Side-chain recognition between a nanobody and a RelE/ParE toxin

A surface that mixes nonpolar and charged groups poses a double problem: a binder must shield the former from water without leaving the latter buried and unpaired. Here the surface belongs to a type II toxin-antitoxin system RelE/ParE family toxin from Hymenobacter, and the binder is a nanobody. Every structure and binding effect described comes from computational prediction, and none has been measured.

Target sequence: MVQVRWTSGAPEELAQVRDYARQLSPKYAEQLIERLIERTDALVNFIRLGRIVPEYGDAAVRELLDGRYRIMYEIVSEERVDIIHIHSTAKPLPDRE

Starting nanobody: QVQLQESGGGLVQAGGSLRLSCAASGRISINYVMGWFRQAPGKEREFVAAVDWGGGTTYNADSVKGRFTISRDNAKNTVSLQMNSLKPEDTAVYYCAAGVGESYLAKTYFYWGQGTQVTVSS

Residues are numbered sequentially along each chain, without an antibody numbering scheme. The mostly helical target site offers nonpolar Pro11, Leu14, Ala15, Ile33 and Ile37, with Val4 and Trp6 on a strand, among charged residues including Glu12, Arg18, Glu38 and Asp41. The binder's CDR1 loop lies around Ile37 and Asp41, while CDR3 reaches from Trp6 to Arg18. Each step is compared with the parent, the best design up to that point.

The first variant, F110W, is predicted to bind less avidly than the parent. The binder's Phe110, in CDR3, rests against target Leu14, Ala15, Arg18 and Ile33. Tryptophan keeps the others but loses Ile33, and binder Val100 parts from target Pro11. The larger ring apparently seats less well and disturbs nearby packing.

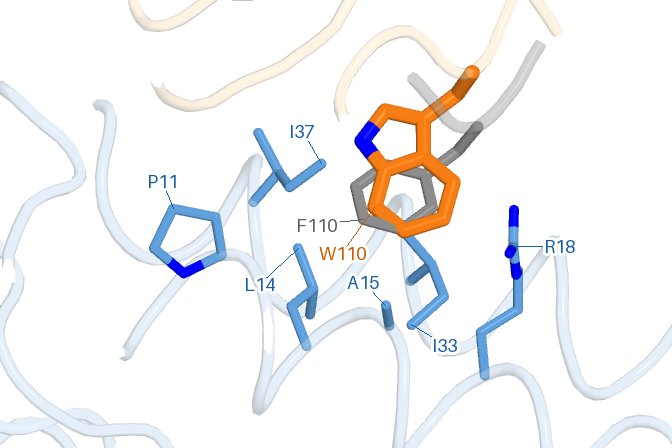
F110W beside target Leu14, Ala15, Arg18 and Ile33, with the old side chain gray, the new one orange and target residues blue. In every panel, a dashed line is a polar contact in that particular model; only those that persist from model to model count as bonds in the text.

According to the prediction, I30V binds much as the parent does. Ile30 in CDR1 only grazes target Met1, Asp41 and Val44, and the shorter valine brushes Val44 alone. Such marginal contacts seem to cost little when trimmed.

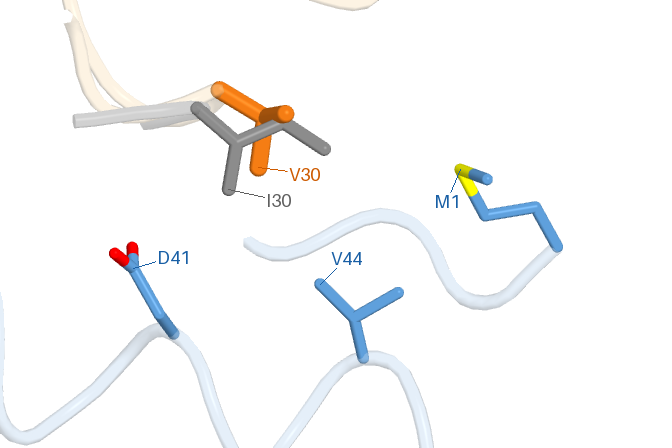
I30V with target Met1, Asp41 and Val44.

Once S29L+G101A+F110R is made, the modelled interaction is severely undermined. In the parent, binder Ser29 hydrogen-bonds to target Asp41, Gly101 skims Trp6 and Pro11, and Phe110 covers its largely nonpolar patch. The variant finds no reliable binding position. Placing arginine on that patch, beside the like-charged Arg18, is a plausible liability, but the substitutions cannot be judged separately.

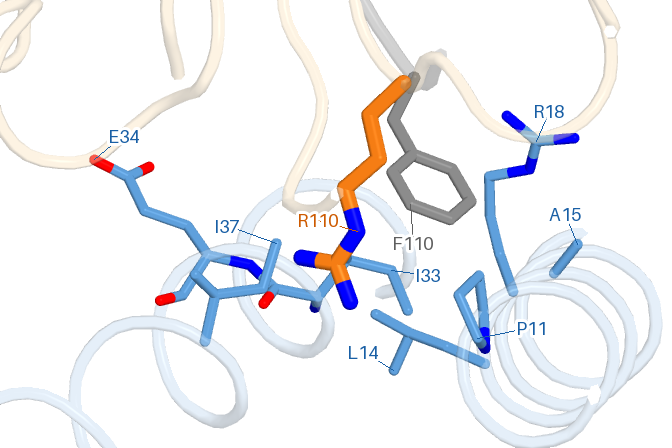
F110R laid onto the parent's pose, near target Leu14, Ala15, Arg18 and Ile33.

Introducing V100M+T108M+F110W brings a steep decline in predicted binding. All are enlargements in CDR3, where Val100 meets target Trp6, Pro11 and Ile37, Thr108 meets Pro11, and Phe110 lies alongside. No trustworthy arrangement of the complex emerges. Crowding is a reasonable guess, and F110W is already unfavorable alone, but the methionines' share is unknown.

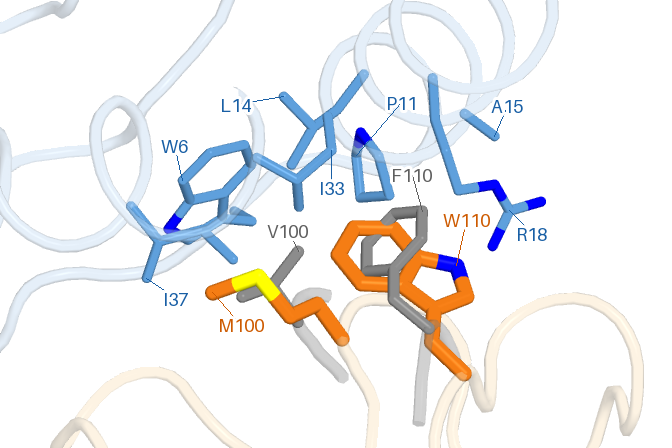
F110W and V100M among target Trp6, Pro11, Leu14, Ala15, Arg18, Ile33 and Ile37.

As modelled, S29V is a probable wash. Valine cannot make the hydrogen bond from binder Ser29 to target Asp41 and holds no lasting contact. Elsewhere, binder Arg27 gains a salt bridge to Glu34, Trp53 meets Arg5, and Phe110 reaches Ile37 as Val100 leaves it. These adjustments may offset the missing bond.

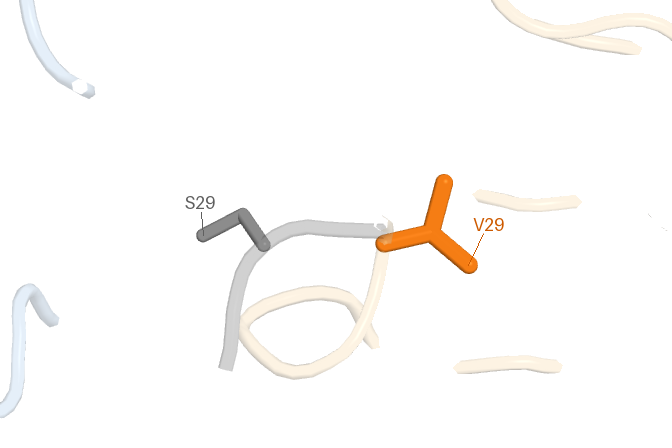
S29V, with the parent laid onto the new pose and no target residue near enough to draw.

The computed outcome for S29A, set against the parent, is also a draw. Alanine gives up the same hydrogen bond and only brushes target Ile37 and Asp41. The bond therefore looks dispensable, perhaps because water can satisfy the carboxylate equally well.

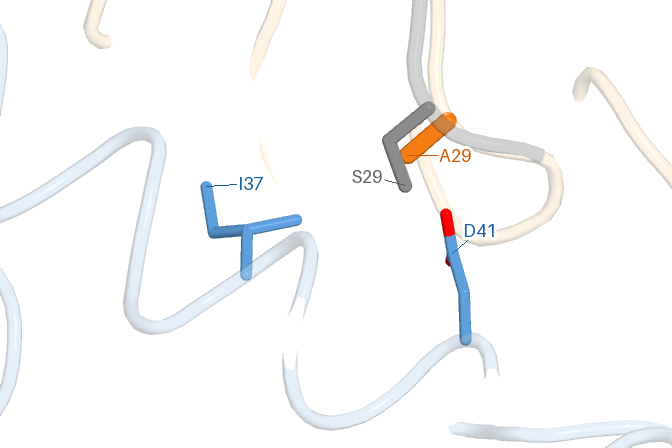
S29A with target Ile37 and Asp41.

The I30S variant is expected to bind about as well as the parent. The binder's serine stays loosely near target Asp41 and Val44 and loses the faint touch on Met1. Nonpolar character seems unnecessary here.

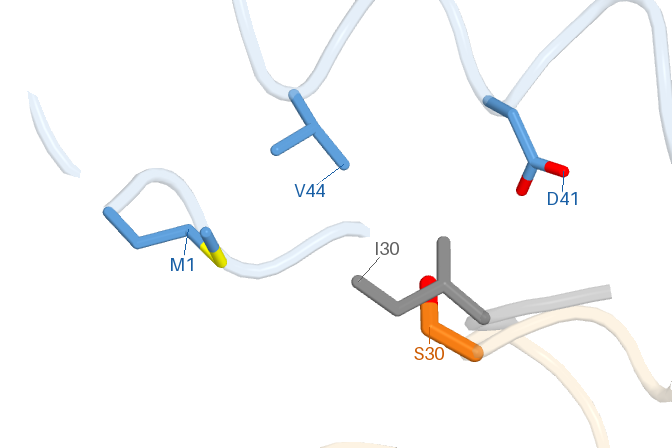
I30S with target Met1, Asp41 and Val44.

By the prediction, I30G too binds no differently from the parent. Removing the side chain leaves no persistent target contact. With valine, serine and glycine all neutral, binder position 30 appears to contribute little, and Ile30 stays.

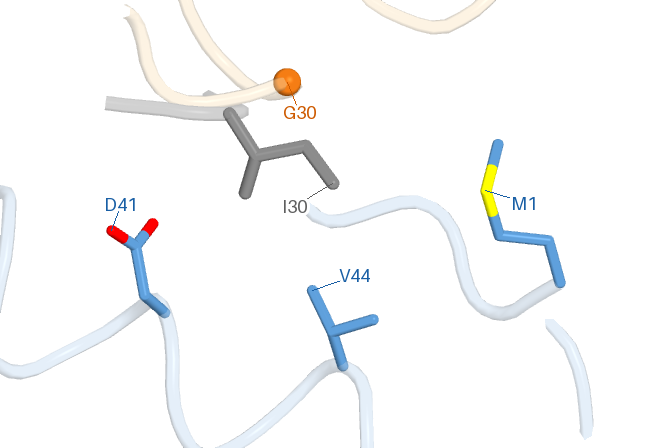
I30G with target Met1, Asp41 and Val44.

With G101L in place, the predicted interaction is weakened. Gly101 in CDR3 lies lightly against target Trp6 and Pro11. Leucine packs on Pro11, but the binder shifts, and its Phe110 picks up Ile37. The new contacts may come at the price of a poorer overall fit, as though there were little room for a side chain.

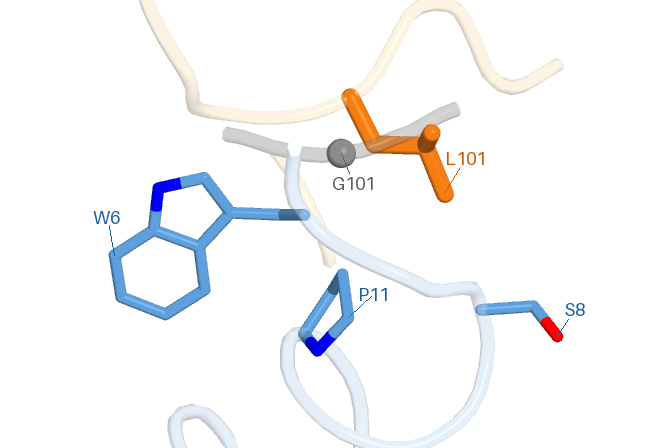
G101L with target Trp6, Ser8 and Pro11.

T108S yields a decline in modelled binding. The binder's Thr108 rests on target Pro11, whereas serine, lacking the methyl group, makes no stable contact. Binder Val100 also loses Pro11. The proline ring seems to need nonpolar cover that a hydroxyl alone cannot provide.

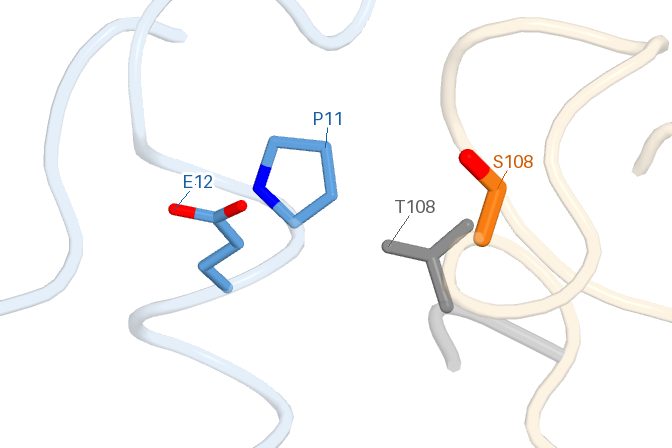
T108S with target Pro11 and Glu12.

For R27Y, the forecast is little change. Arg27 in CDR1 forms salt bridges with target Glu38 and Asp41. Tyrosine lies against both and hydrogen-bonds to Asp41, so a neutral donor with a broad ring can apparently stand in for the charge. The parent is still the starting design.

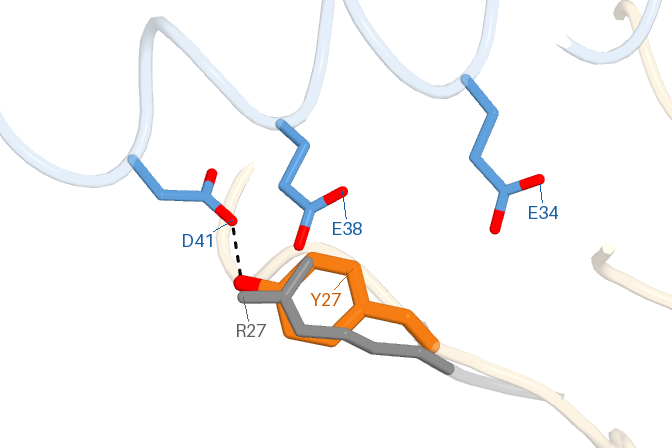
R27Y with target Glu34, Glu38 and Asp41.

The predicted outcome for Y32F is a gain over the parent. Either ring at this CDR1 position packs on target Ile37, and binder Val100 actually loses its contact with that residue, so the contacts do not explain the result. Possibly a hydroxyl is costly to shield from water beside a nonpolar partner. Phe32 is carried forward.

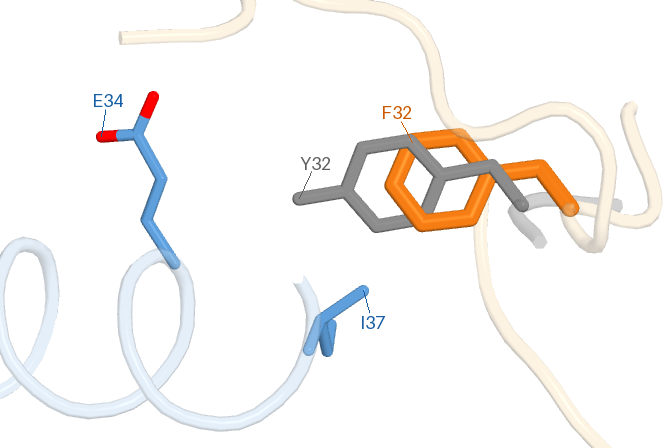
Y32F with target Glu34 and Ile37.

The N31S variant is predicted to bind more avidly than this new parent. The binder's Asn31 touches target Val4 and hydrogen-bonds to Asp41. Serine keeps Val4 and bonds to Trp6 instead, suggesting that a shorter polar group fits better against the strand. Ser31 joins Phe32 in the parent.

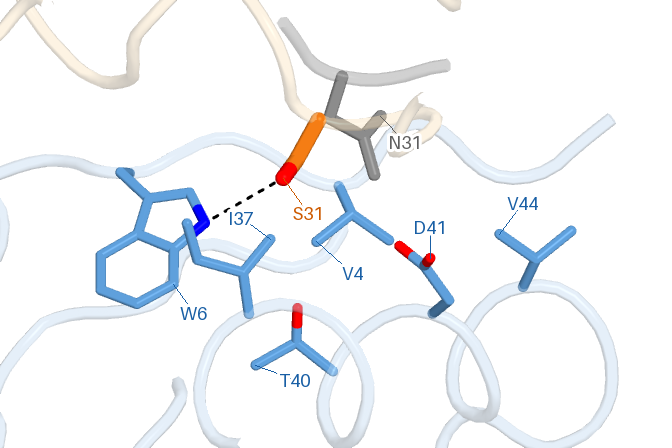
N31S with target Val4, Trp6, Ile37, Thr40, Asp41 and Val44.

According to the prediction, G55T+V100L+T108V binds far worse than the parent. The binder adopts a different pose. Position 100 leaves target Trp6 and Pro11 for Leu14, Ala15 and a backbone hydrogen bond with Arg18, while position 108 moves from Pro11 and Glu12 to Ile37. In CDR2, position 55 loses its slight touch on target Gln3. This step alone cannot show which substitution is responsible.

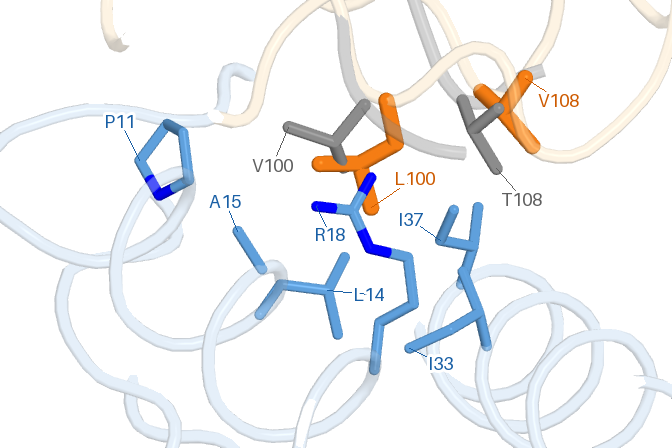
V100L and T108V, with the parent laid onto the new pose, near target Pro11, Leu14, Ala15, Arg18, Ile33 and Ile37.

Once S31Y+G55K+Y111D is made, the computed interaction is greatly impaired. The pose changes again: binder residue 31 abandons target Val4 and Trp6 for Glu12, Gln16 and a backbone hydrogen bond with Arg18. Lys55 and Asp111 find no steady partner, where Gly55 grazed Gln3 and Tyr111 grazed Ile33 and Glu34. Bulk at 31, loss of the glycine, or a negative charge near Glu34 could each contribute.

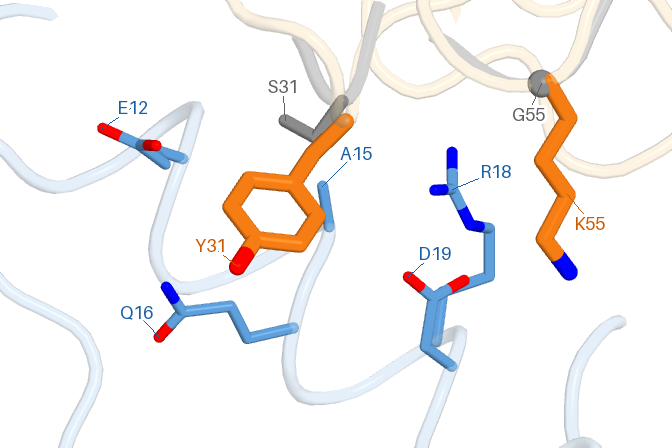
S31Y and G55K, with the parent laid onto the new pose, near target Glu12, Ala15, Gln16, Arg18 and Asp19.

Introducing V100L+K107R+T108V gives an improvement in predicted binding. In this parent, binder Lys107 merely packs against target Glu12. Arginine, with its broad guanidinium group, adds salt bridges to Glu12 and Asp19 and a backbone hydrogen bond with Arg18, despite nearing that residue's positive charge. Leu100 lies on Trp6 and Ile37 where valine met Trp6 and Pro11, and Val108 covers Pro11 while releasing Glu12. Binder Ser31 trades its earlier contacts for a hydrogen bond to the backbone of target Val4. The credit belongs to the set, which is carried forward whole.

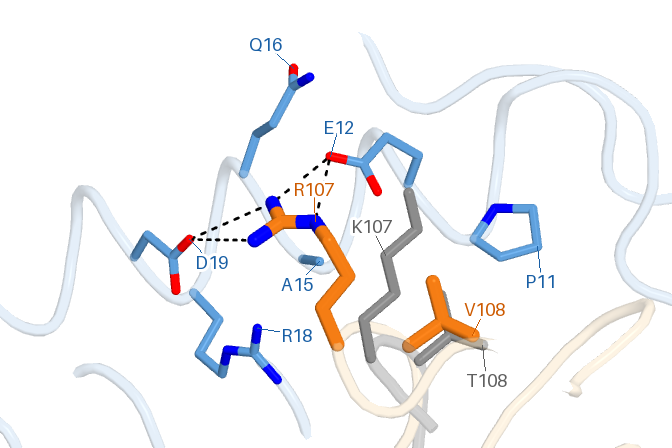
K107R and T108V with target Pro11, Glu12, Ala15, Gln16, Arg18 and Asp19.

G55T on its own is a predicted impairment, and a large one. Neither glycine nor threonine at this binder position holds a steady target contact, yet the pose changes, so direct contacts offer no explanation. Glycine permits backbone angles that other residues resist, and CDR2 may depend on them. That would fit both earlier combinations that replace Gly55, especially as V100L and T108V are accommodated in the parent. Gly55 is kept.

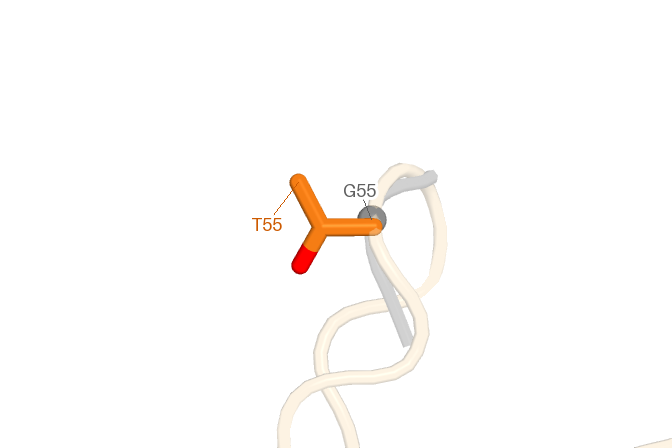
G55T, with the parent laid onto the new pose and no target residue near enough to draw.

The best design overall carries N31S+Y32F+V100L+K107R+T108V. It is predicted to bind far better than the starting nanobody, through a confidently modelled interface.

Final nanobody: QVQLQESGGGLVQAGGSLRLSCAASGRISISFVMGWFRQAPGKEREFVAAVDWGGGTTYNADSVKGRFTISRDNAKNTVSLQMNSLKPEDTAVYYCAAGLGESYLARVYFYWGQGTQVTVSS

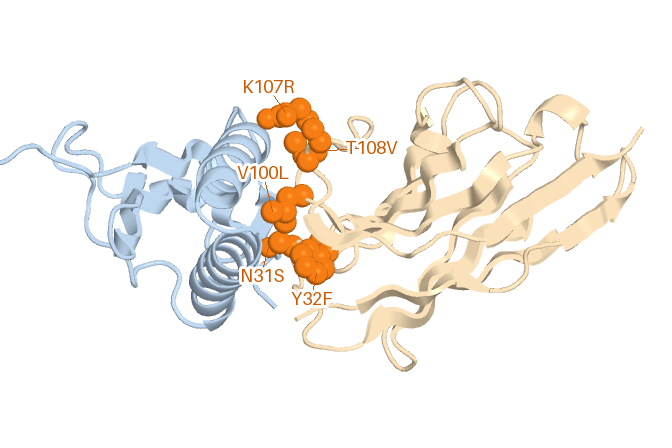
The final complex, with the target pale blue, the binder pale orange and side chains that differ from the start as orange spheres.

For this target, the predictions favor closely fitted nonpolar side chains: binder Phe110 over Leu14, Ala15 and Ile33, Phe32 on Ile37, Leu100 across Trp6 and Ile37, and a branched residue at 108 covering Pro11. Around these they favor a small hydrogen-bonding residue at 31 beside the target's strand and arginine at 107 spanning Glu12 and Asp19, although Leu100, Arg107 and Val108 are supported only as a group. Binder positions 27, 29 and 30, near Asp41, tolerate the single substitutions tried.

The predictions argue against tryptophan at 110, leucine at 101, trimming 108 to serine, and enlarging several CDR3 contact residues at once. They also favor keeping glycine at 55, where every variant with a replacement loses the modelled pose even though the residue itself scarcely meets the target.